Side-chain swaps in a minibinder against a Sulfurimonas DUF255 protein

The target is a DUF255 domain-containing protein from Sulfurimonas. Its site is a largely nonpolar patch of loops, flanked by a strand and parts of helices.

Target sequence: MKNIILILLFSVFVFADGYRDFAESMSYETSYEVALKRAKEQKKNLMVLMVTNYCPWCSKFEKKTLMDADIDRAIKAKYIPLIINKEEKEFPSFLNVPVVPTTFFIEASTEKPFHQSVGFSNKIDFKNLLDALK

Starting minibinder, 89 residues: DKEKEKVLKKAMKLFFDGGFMFPPEMQEKILKKYSLETLKLFHEFAKKVKREGKKNKQLRKNLVKVIKAIGNNMDDKSFEKMLKEFLSQ

Computed backbone of the complex, before any changes:
């Protein structure tokens, strides 16, 4: 009885989502529809980070690159940032990629991706990408 | 099939070393979908990407095509043909 209860409580803690903690601390959206609406209101495009529950490279990208203050400011100057966990959230089918992390840059008015970046990117490379994109 | 699992695991490690991963459910789909012959080519392709991908722009474009083919559920024979073509470049 007690062991079953402890296992259930532990399972709940294991499913406590680090991506939602990242989203809250970094003010990332977690709903595509909400992010799209805000992007249109603010006349910005979307940046969508696709992740899963067990993704060490996703965590490294978040911590080493996306949490950097200069990178975060550069992102938010042009985009509404959105993070989606493929296992826990509904999303448009065109964001369904077979690898993680994957970053999409999407024109809000047409919902057409104009760039897709596969995998981890360090601060220097990511900043260069942001500077090259619209 | 244990031989397919071994070959796939080697390919997955090479991609992981490159900064990304196929989630477990995608790995299961790949394992079920593709023959041992195709998975051996996939492993050879992963080795080429790790060895040459940084300095070979066409190979990086081909990697994106391989990822899209898997995501679009390309059939075994077509995928085998694609991998053979990319390995010959």

All structures and outcomes here are computed predictions, not laboratory measurements.

At the start, a binder loop lies across the site. Its Gly19 and Met21 form backbone-to-backbone hydrogen bonds with target Phe120 and Val100, respectively, while binder Phe20, Phe22, Met26 and Ile67 together cover target Pro98, Val99 and Val118. Each mutant is compared with the parent, the best design so far. Residues belong to the binder unless marked as the target's.

1. Problem: Is the F16M, G19F, M26W, G71A mutant a weaker or stronger partner for the target? Solution: Far weaker, the prediction suggests. In the parent, Phe16 in helix 1 rests on target Trp57, Gly19 bonds to the target's backbone, and Met26 in helix 2 meets target Pro98, which Gly71 in helix 4 just grazes. The mutant cannot be placed reliably on the target. Added bulk may crowd the interface, but no single swap can be blamed.

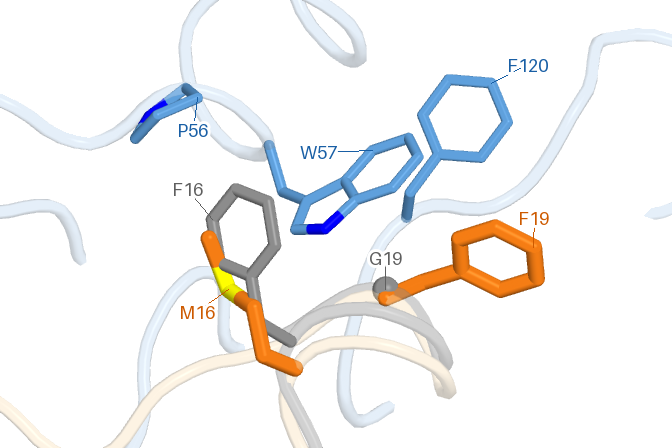
G19F and F16M beside target Pro56, Trp57 and Phe120, with old side chains gray, new ones orange and target residues blue. These views use one predicted model apiece and draw its polar contacts as dashes; only those that persist from model to model count as bonds in the text.

2. Problem: True or false: relative to the parent, F16Y with I67V would favor binding. Solution: True, predicted binding improves, and this mutant becomes the parent. Tyr16 preserves both the packing and the backbone hydrogen bond with target Trp57. In helix 4, the shorter Val67 keeps target Pro98 and Val99 but gives up target Val118. Meanwhile Leu63 gains target Val118, Val64 gains target Gln116, and Ile70 gains target Pro98. A smaller side chain may let the helix settle closer, although the tyrosine could also contribute.

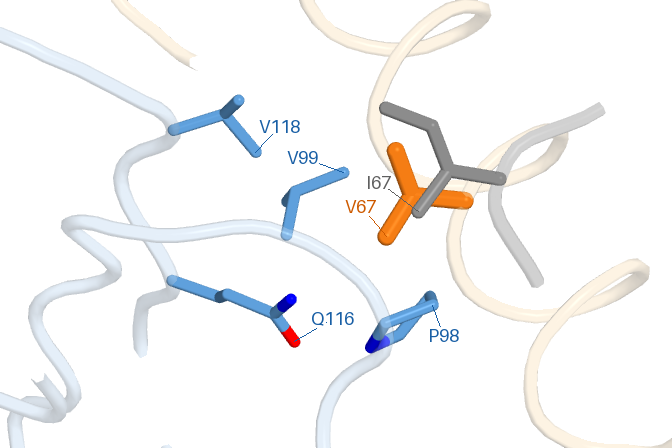
I67V beside target Pro98, Val99, Gln116 and Val118.

3. Problem: How do G19F, F20H, P23M and G71D affect recognition of the target? Solution: Predicted recognition suffers badly. The parent's Phe20 covers target Val99, Val118 and Gly119, while Pro23 and Gly71 only brush the site. No dependable complex emerges after the swaps. Polar histidine and charged aspartate probably suit this greasy surface poorly, and replacing glycine and proline may reshape the loop.

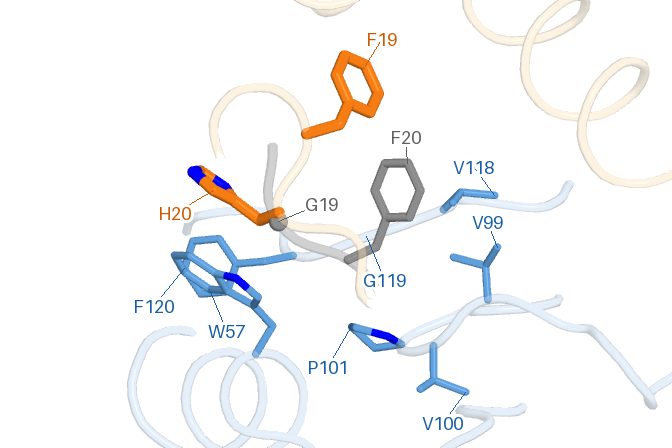
F20H and G19F near target Trp57, Val99, Val118, Gly119 and Phe120.

4. Problem: Do Y16E, L63R, K68I and G71A push affinity up or down? Solution: Down, and steeply, as modelled. Tyr16 and Leu63 give the parent nonpolar contact with target Trp57 and Val118, whereas Lys68 and Gly71 hardly reach the target. Putting charges at the two packing positions is a plausible cause, but the mutant's placement is too uncertain to show it.

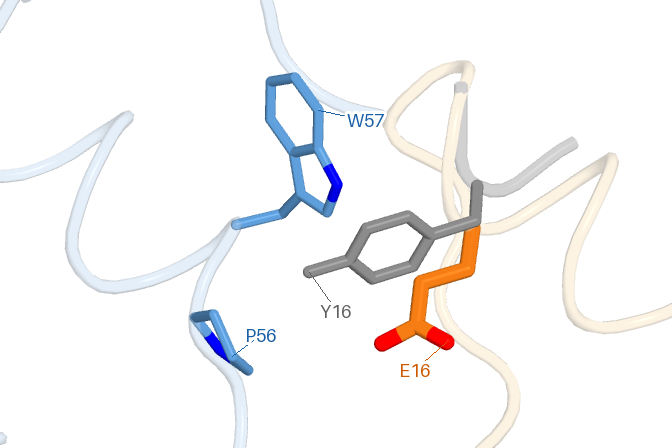
Y16E beside target Pro56 and Trp57.

5. Problem: True or false: the G19F, F20I mutant would outperform the parent in binding. Solution: False, it is predicted to underperform by a wide margin. Phe19 retains the backbone bond and adds packing against target Trp57 and Phe120, and Met21 adds packing on target Val100. Ile20 keeps target Val99 and Val118 but loses target Gly119. The contacts alone do not explain so large a drop; the loop may need glycine's backbone freedom, phenylalanine's flat ring, or both.

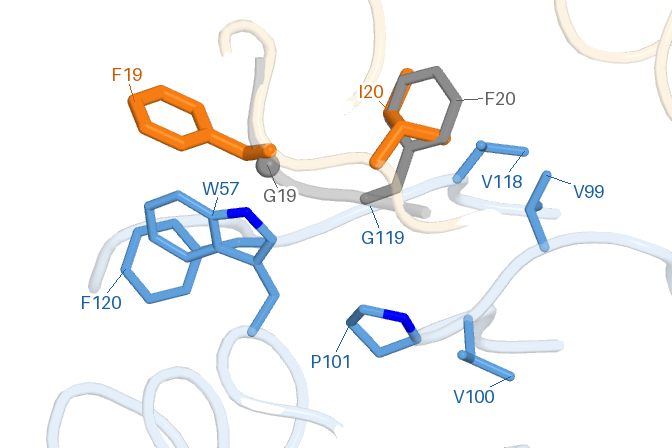
F20I and G19F near target Trp57, Val99, Val118, Gly119 and Phe120.

6. Problem: With F22Q and V67I, would the binder hold the target more firmly? Solution: No, its expected hold is far looser. Phe22 and Val67 both lie against target Pro98 and Val99 in the parent, and the mutant finds no convincing position. Since the starting design accommodates Ile67, suspicion falls mainly on trading the loop's aromatic ring for a polar amide.

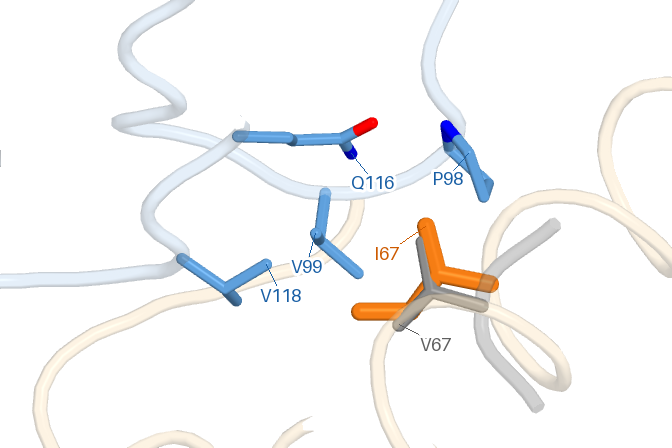
V67I beside target Pro98, Val99, Gln116 and Val118.

7. Problem: Is the G19V, I70P mutant a weaker or stronger partner? Solution: Much weaker, by prediction. Gly19 bonds to target Phe120 and Ile70 touches target Pro98 in the parent; the new contacts cannot be assigned with confidence. Branched valine restricts the backbone, and proline lacks the amide hydrogen that a helix uses, so either swap could distort the binding surface.

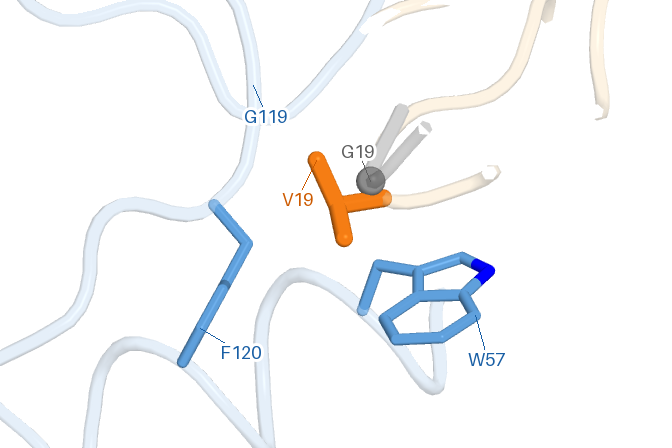
G19V beside target Trp57, Gly119 and Phe120.

8. Problem: True or false: G19A, F20N, M26F and V64E together would favor binding. Solution: False, they are computed to disfavor it strongly. The swaps alter the loop at Gly19 and Phe20, along with Met26 on target Pro98 and Val64 on target Gln116, and leave no trustworthy bound arrangement. Asparagine seems a poor substitute for a ring lying over the target's valines, though the other swaps may share the cost.

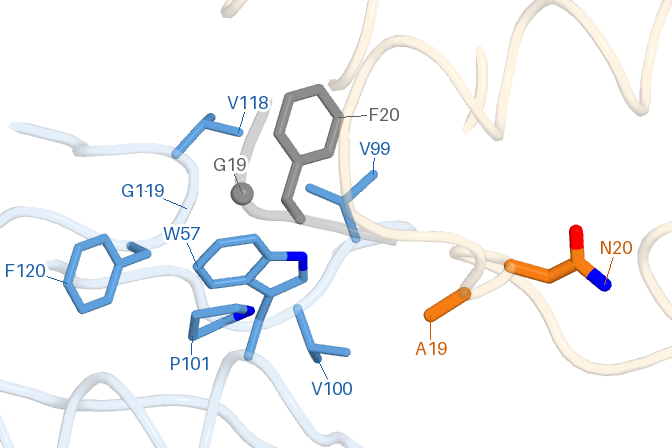
F20N and G19A, laid onto the parent's pose, near target Val99, Val118, Gly119 and Phe120.

9. Problem: What do F22A and V64A do to recognition? Solution: Modelled recognition suffers greatly. Ala22 scarcely reaches target Pro98 and Val99, which Phe22 covers, and Ala64 only skims target Gln116, where Val64 sits snugly. Pro23 picks up target Thr52 and Val67 picks up target Val118, but these gains apparently cannot replace the nonpolar surface removed.

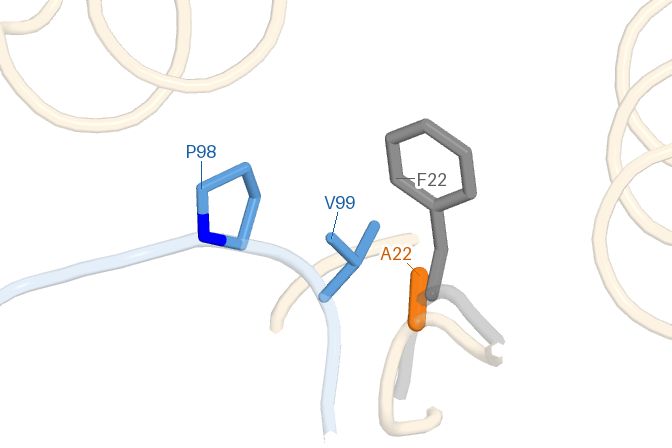
F22A beside target Pro98 and Val99.

10. Problem: Would you expect M26E, E37K and K65N to move affinity up or down? Solution: Up, in the prediction, and all three pass into the new parent. Like methionine, Glu26 leans on target Pro98, but its carboxylate also forms a salt bridge with target Lys86. Pro23 now packs against target Val100. Positions 37 in helix 3 and 65 in helix 4 have no lasting target contact before or after, so the charge pair is the likeliest explanation, though it is not tested alone.

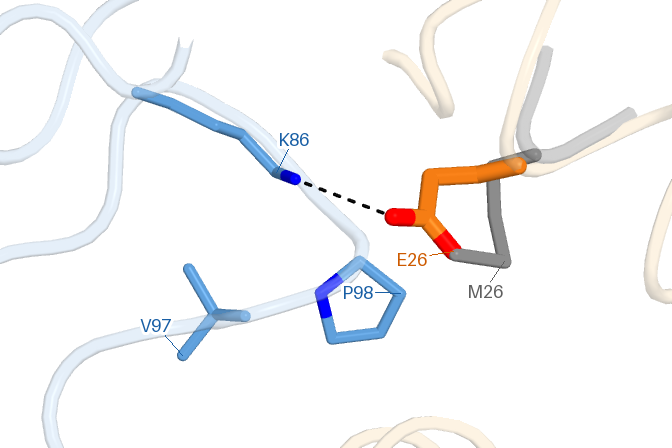
M26E beside target Lys86, Val97 and Pro98.

11. Problem: True or false: the P23A, E26Q, V67Q mutant would bind better than the parent. Solution: False, its computed binding falls far short. Ala23 exchanges proline's packing on target Val100 for a backbone bond to target Pro98. Gln26 still meets that target proline but loses the salt bridge, and Gln67 adds target Val97 to valine's contacts. A looser loop or an amide buried against nonpolar residues may outweigh the additions; the lost charge's share is unclear.

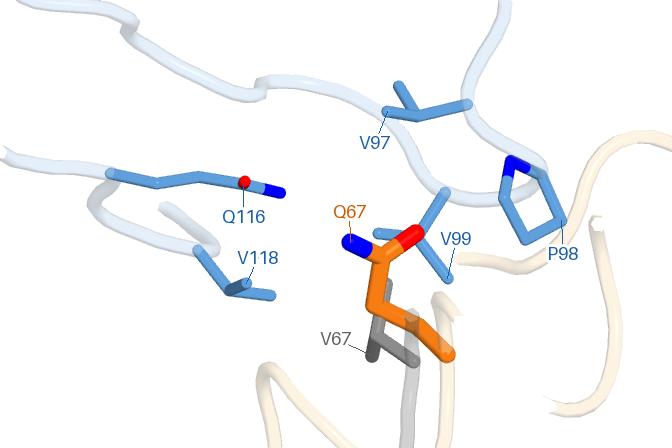
V67Q beside target Val97, Pro98, Val99, Gln116 and Val118.

12. Problem: Given F20A, E26K, K54Y and V67A, would the binder grip more firmly? Solution: No, far less firmly, according to the model. Its location on the target becomes uncertain. Alanines at 20 and 67 presumably leave gaps around target Val99, and Lys26 would bring a like charge toward target Lys86. Lys54 in helix 3 only grazes target Asp125 in the parent, so its swap is hard to judge.

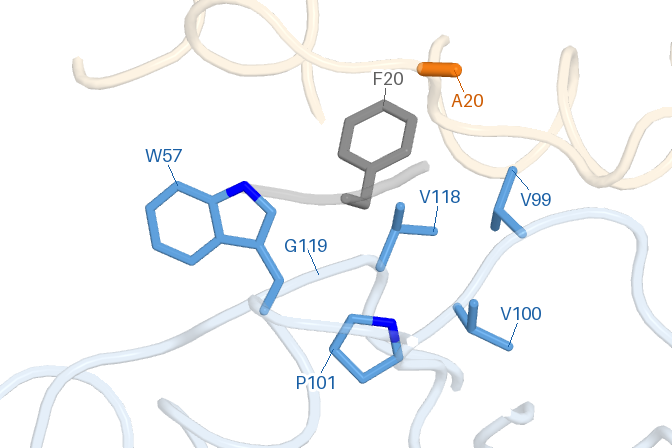
F20A, laid onto the parent's pose, near target Val99, Val118 and Gly119.

13. Problem: Is the E26D, K37E, R60Q, N73G mutant a weaker or stronger partner? Solution: Apparently neither; predicted binding is about equal, and the parent stays. Asp26 keeps both the salt bridge to target Lys86 and the contact with target Pro98, suggesting that the shorter acid reaches far enough. Positions 37, 60 and 73 make no consistent target contact in either design.

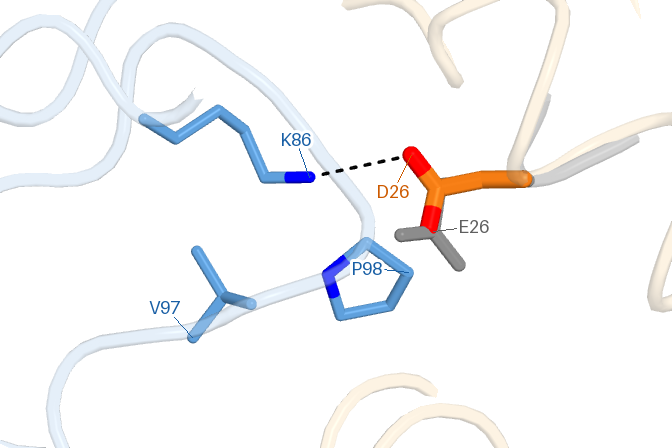
E26D beside target Lys86, Val97 and Pro98.

14. Problem: True or false: relative to the parent, G18A, E26N, K68N and D75S would favor binding. Solution: True, modelled binding improves, and this mutant is the next parent. Asn26 stays on target Pro98 without the salt bridge, so that bridge is dispensable here. Asn68 donates or accepts a hydrogen bond with target Gln116, which Lys68 merely brushes. Positions 18 and 75 remain without steady target contact. The new bond may drive the gain, or Ala18 may stabilize helix 1, but their effects are not separated.

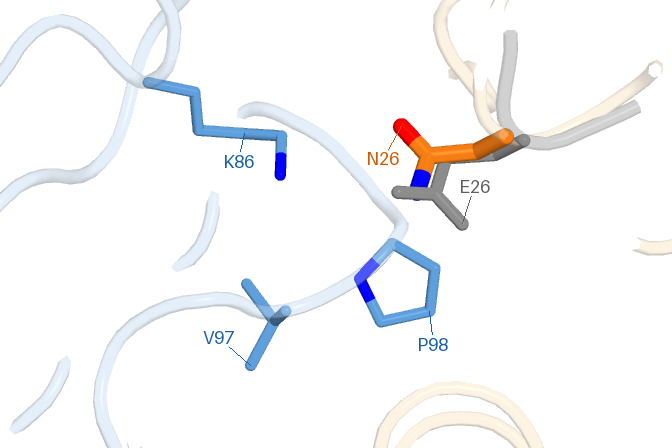
E26N beside target Lys86, Val97 and Pro98.

15. Problem: How does recognition respond to F20E, L63F, V64K and G71A? Solution: It is predicted to suffer severely. The parent's Phe20 and Leu63 share target Val118, with Val64 on target Gln116 and Gly71 close to target Pro98. The mutant has no credible docked structure. Burying a carboxylate at position 20 would be costly, and larger side chains along helix 4 may obstruct its approach.

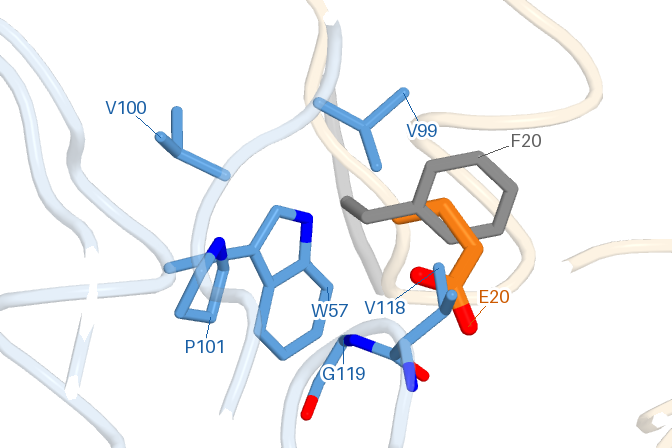
F20E, laid onto the parent's pose, near target Val99, Val118 and Gly119.

16. Problem: Do N26Y and V64F send affinity up or down? Solution: Down, as computed. Tyr26 keeps the contact with target Pro98, and Phe64 extends beyond target Gln116 to target Val97 and Phe104. However, Met21 leaves target Cys55, Pro23 leaves target Val100, and Asn68 loses its bond to target Gln116. The larger rings seem to gain local contact by shifting the rest of the interface.

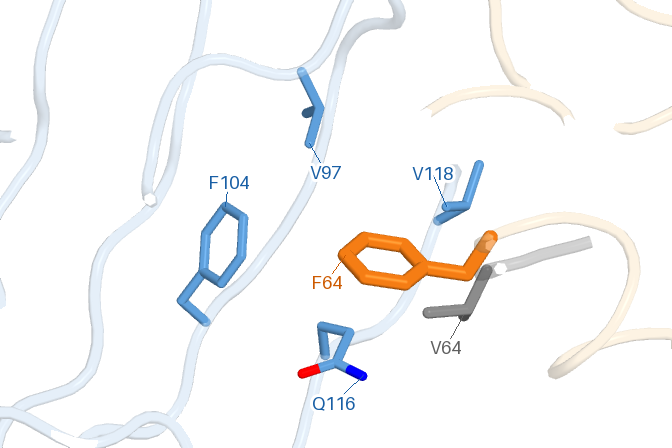
V64F beside target Val97, Phe104, Gln116 and Val118.

17. Problem: True or false: the F20Q, F22M, N68S mutant would outperform the parent. Solution: False, it is expected to bind far more weakly. Gln20 retains target Val99 and Val118 but loses target Gly119, while Met22 retains target Pro98 but loses target Val99. The shorter Ser68 no longer bonds to target Gln116. Although Met21 gains packing on target Val100, flexible chains probably fill this surface less well than the two rings.

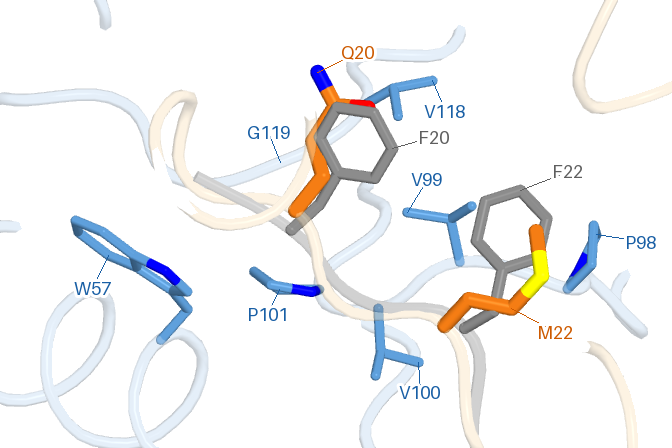
F20Q and F22M near target Pro98, Val99, Val100, Val118 and Gly119.

18. Problem: If it carried F20W and F22Q, would the binder hold on more firmly? Solution: No, the predicted hold is much weaker. Both phenylalanines around target Val99 are replaced, and no reliable binding mode remains. Tryptophan may be too large despite being aromatic, but F22Q also appears in mutant 6 and could account for the drop itself.

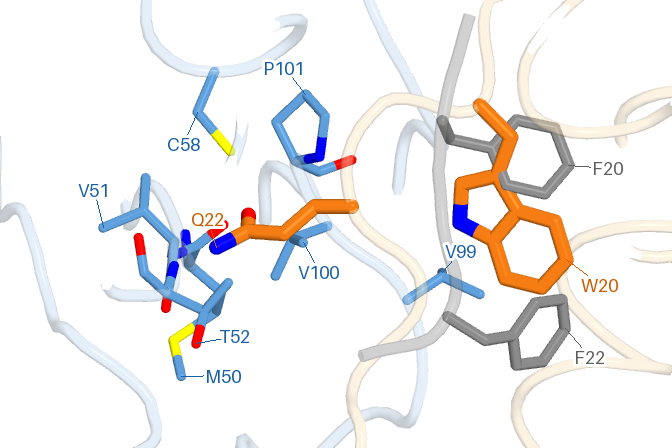
F20W and F22Q, laid onto the parent's pose, near target Thr52, Val99, Val100 and Pro101.

19. Problem: Is the Y16R, N68K mutant a weaker or stronger partner? Solution: Weaker, it appears from the prediction. Arg16 keeps the backbone hydrogen bond to target Trp57 but lacks tyrosine's packing against it. Lys68 makes only glancing contact with target Gln116, in place of asparagine's hydrogen bond. Either loss could explain the decline, and the parent stays.

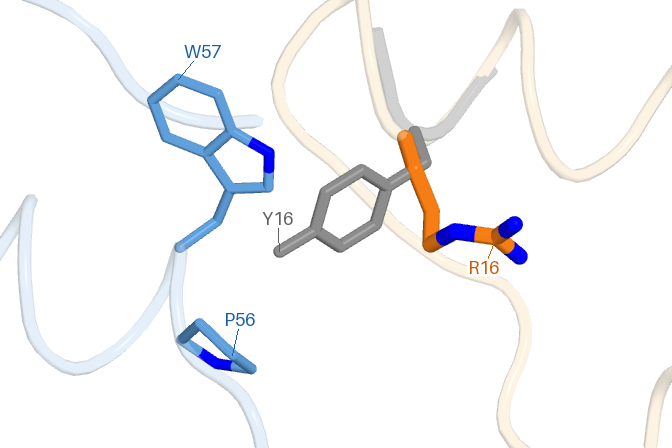
Y16R beside target Pro56 and Trp57.

The best design overall is mutant 14, whose predicted binding is far better than the starting design's and whose interface is modelled with confidence. It accumulates the swaps of mutants 2, 10 and 14, differing from the start by F16Y, G18A, M26N, E37K, K65N, I67V, K68N and D75S.

Final sequence: DKEKEKVLKKAMKLFYDAGFMFPPENQEKILKKYSLKTLKLFHEFAKKVKREGKKNKQLRKNLVNVVNAIGNNMSDKSFEKMLKEFLSQ

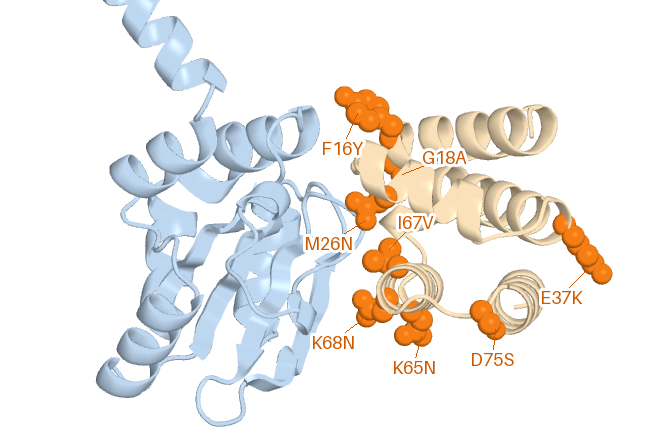
The final complex, with the target pale blue, the binder pale orange and side chains that differ from the start as orange spheres.

Against this target, the predictions favor a loop that pairs with the target's backbone and covers its nonpolar patch. That means glycine at 19, phenylalanines at 20 and 22 over target Pro98, Val99 and Val118, Met21 against target Cys55, and Pro23 against target Thr52 and Val100. Every mutant altering 19, 20, 22 or 23 fares far worse, although none carries just one swap, and Met21 is never varied.

Around the loop, they favor an aromatic residue at 16 for target Trp57, and moderately sized aliphatic residues on helix 4: Leu63, Val64, Val67 and Ile70. Polar side chains suit the rim, with asparagine at 68 for target Gln116, and asparagine or an acid at 26 beside target Pro98 and Lys86. They argue against charges in the nonpolar patch, trimming its side chains to alanine, proline in helix 4, and bulky rings at 19, 26 or 64, even where those rings add contacts.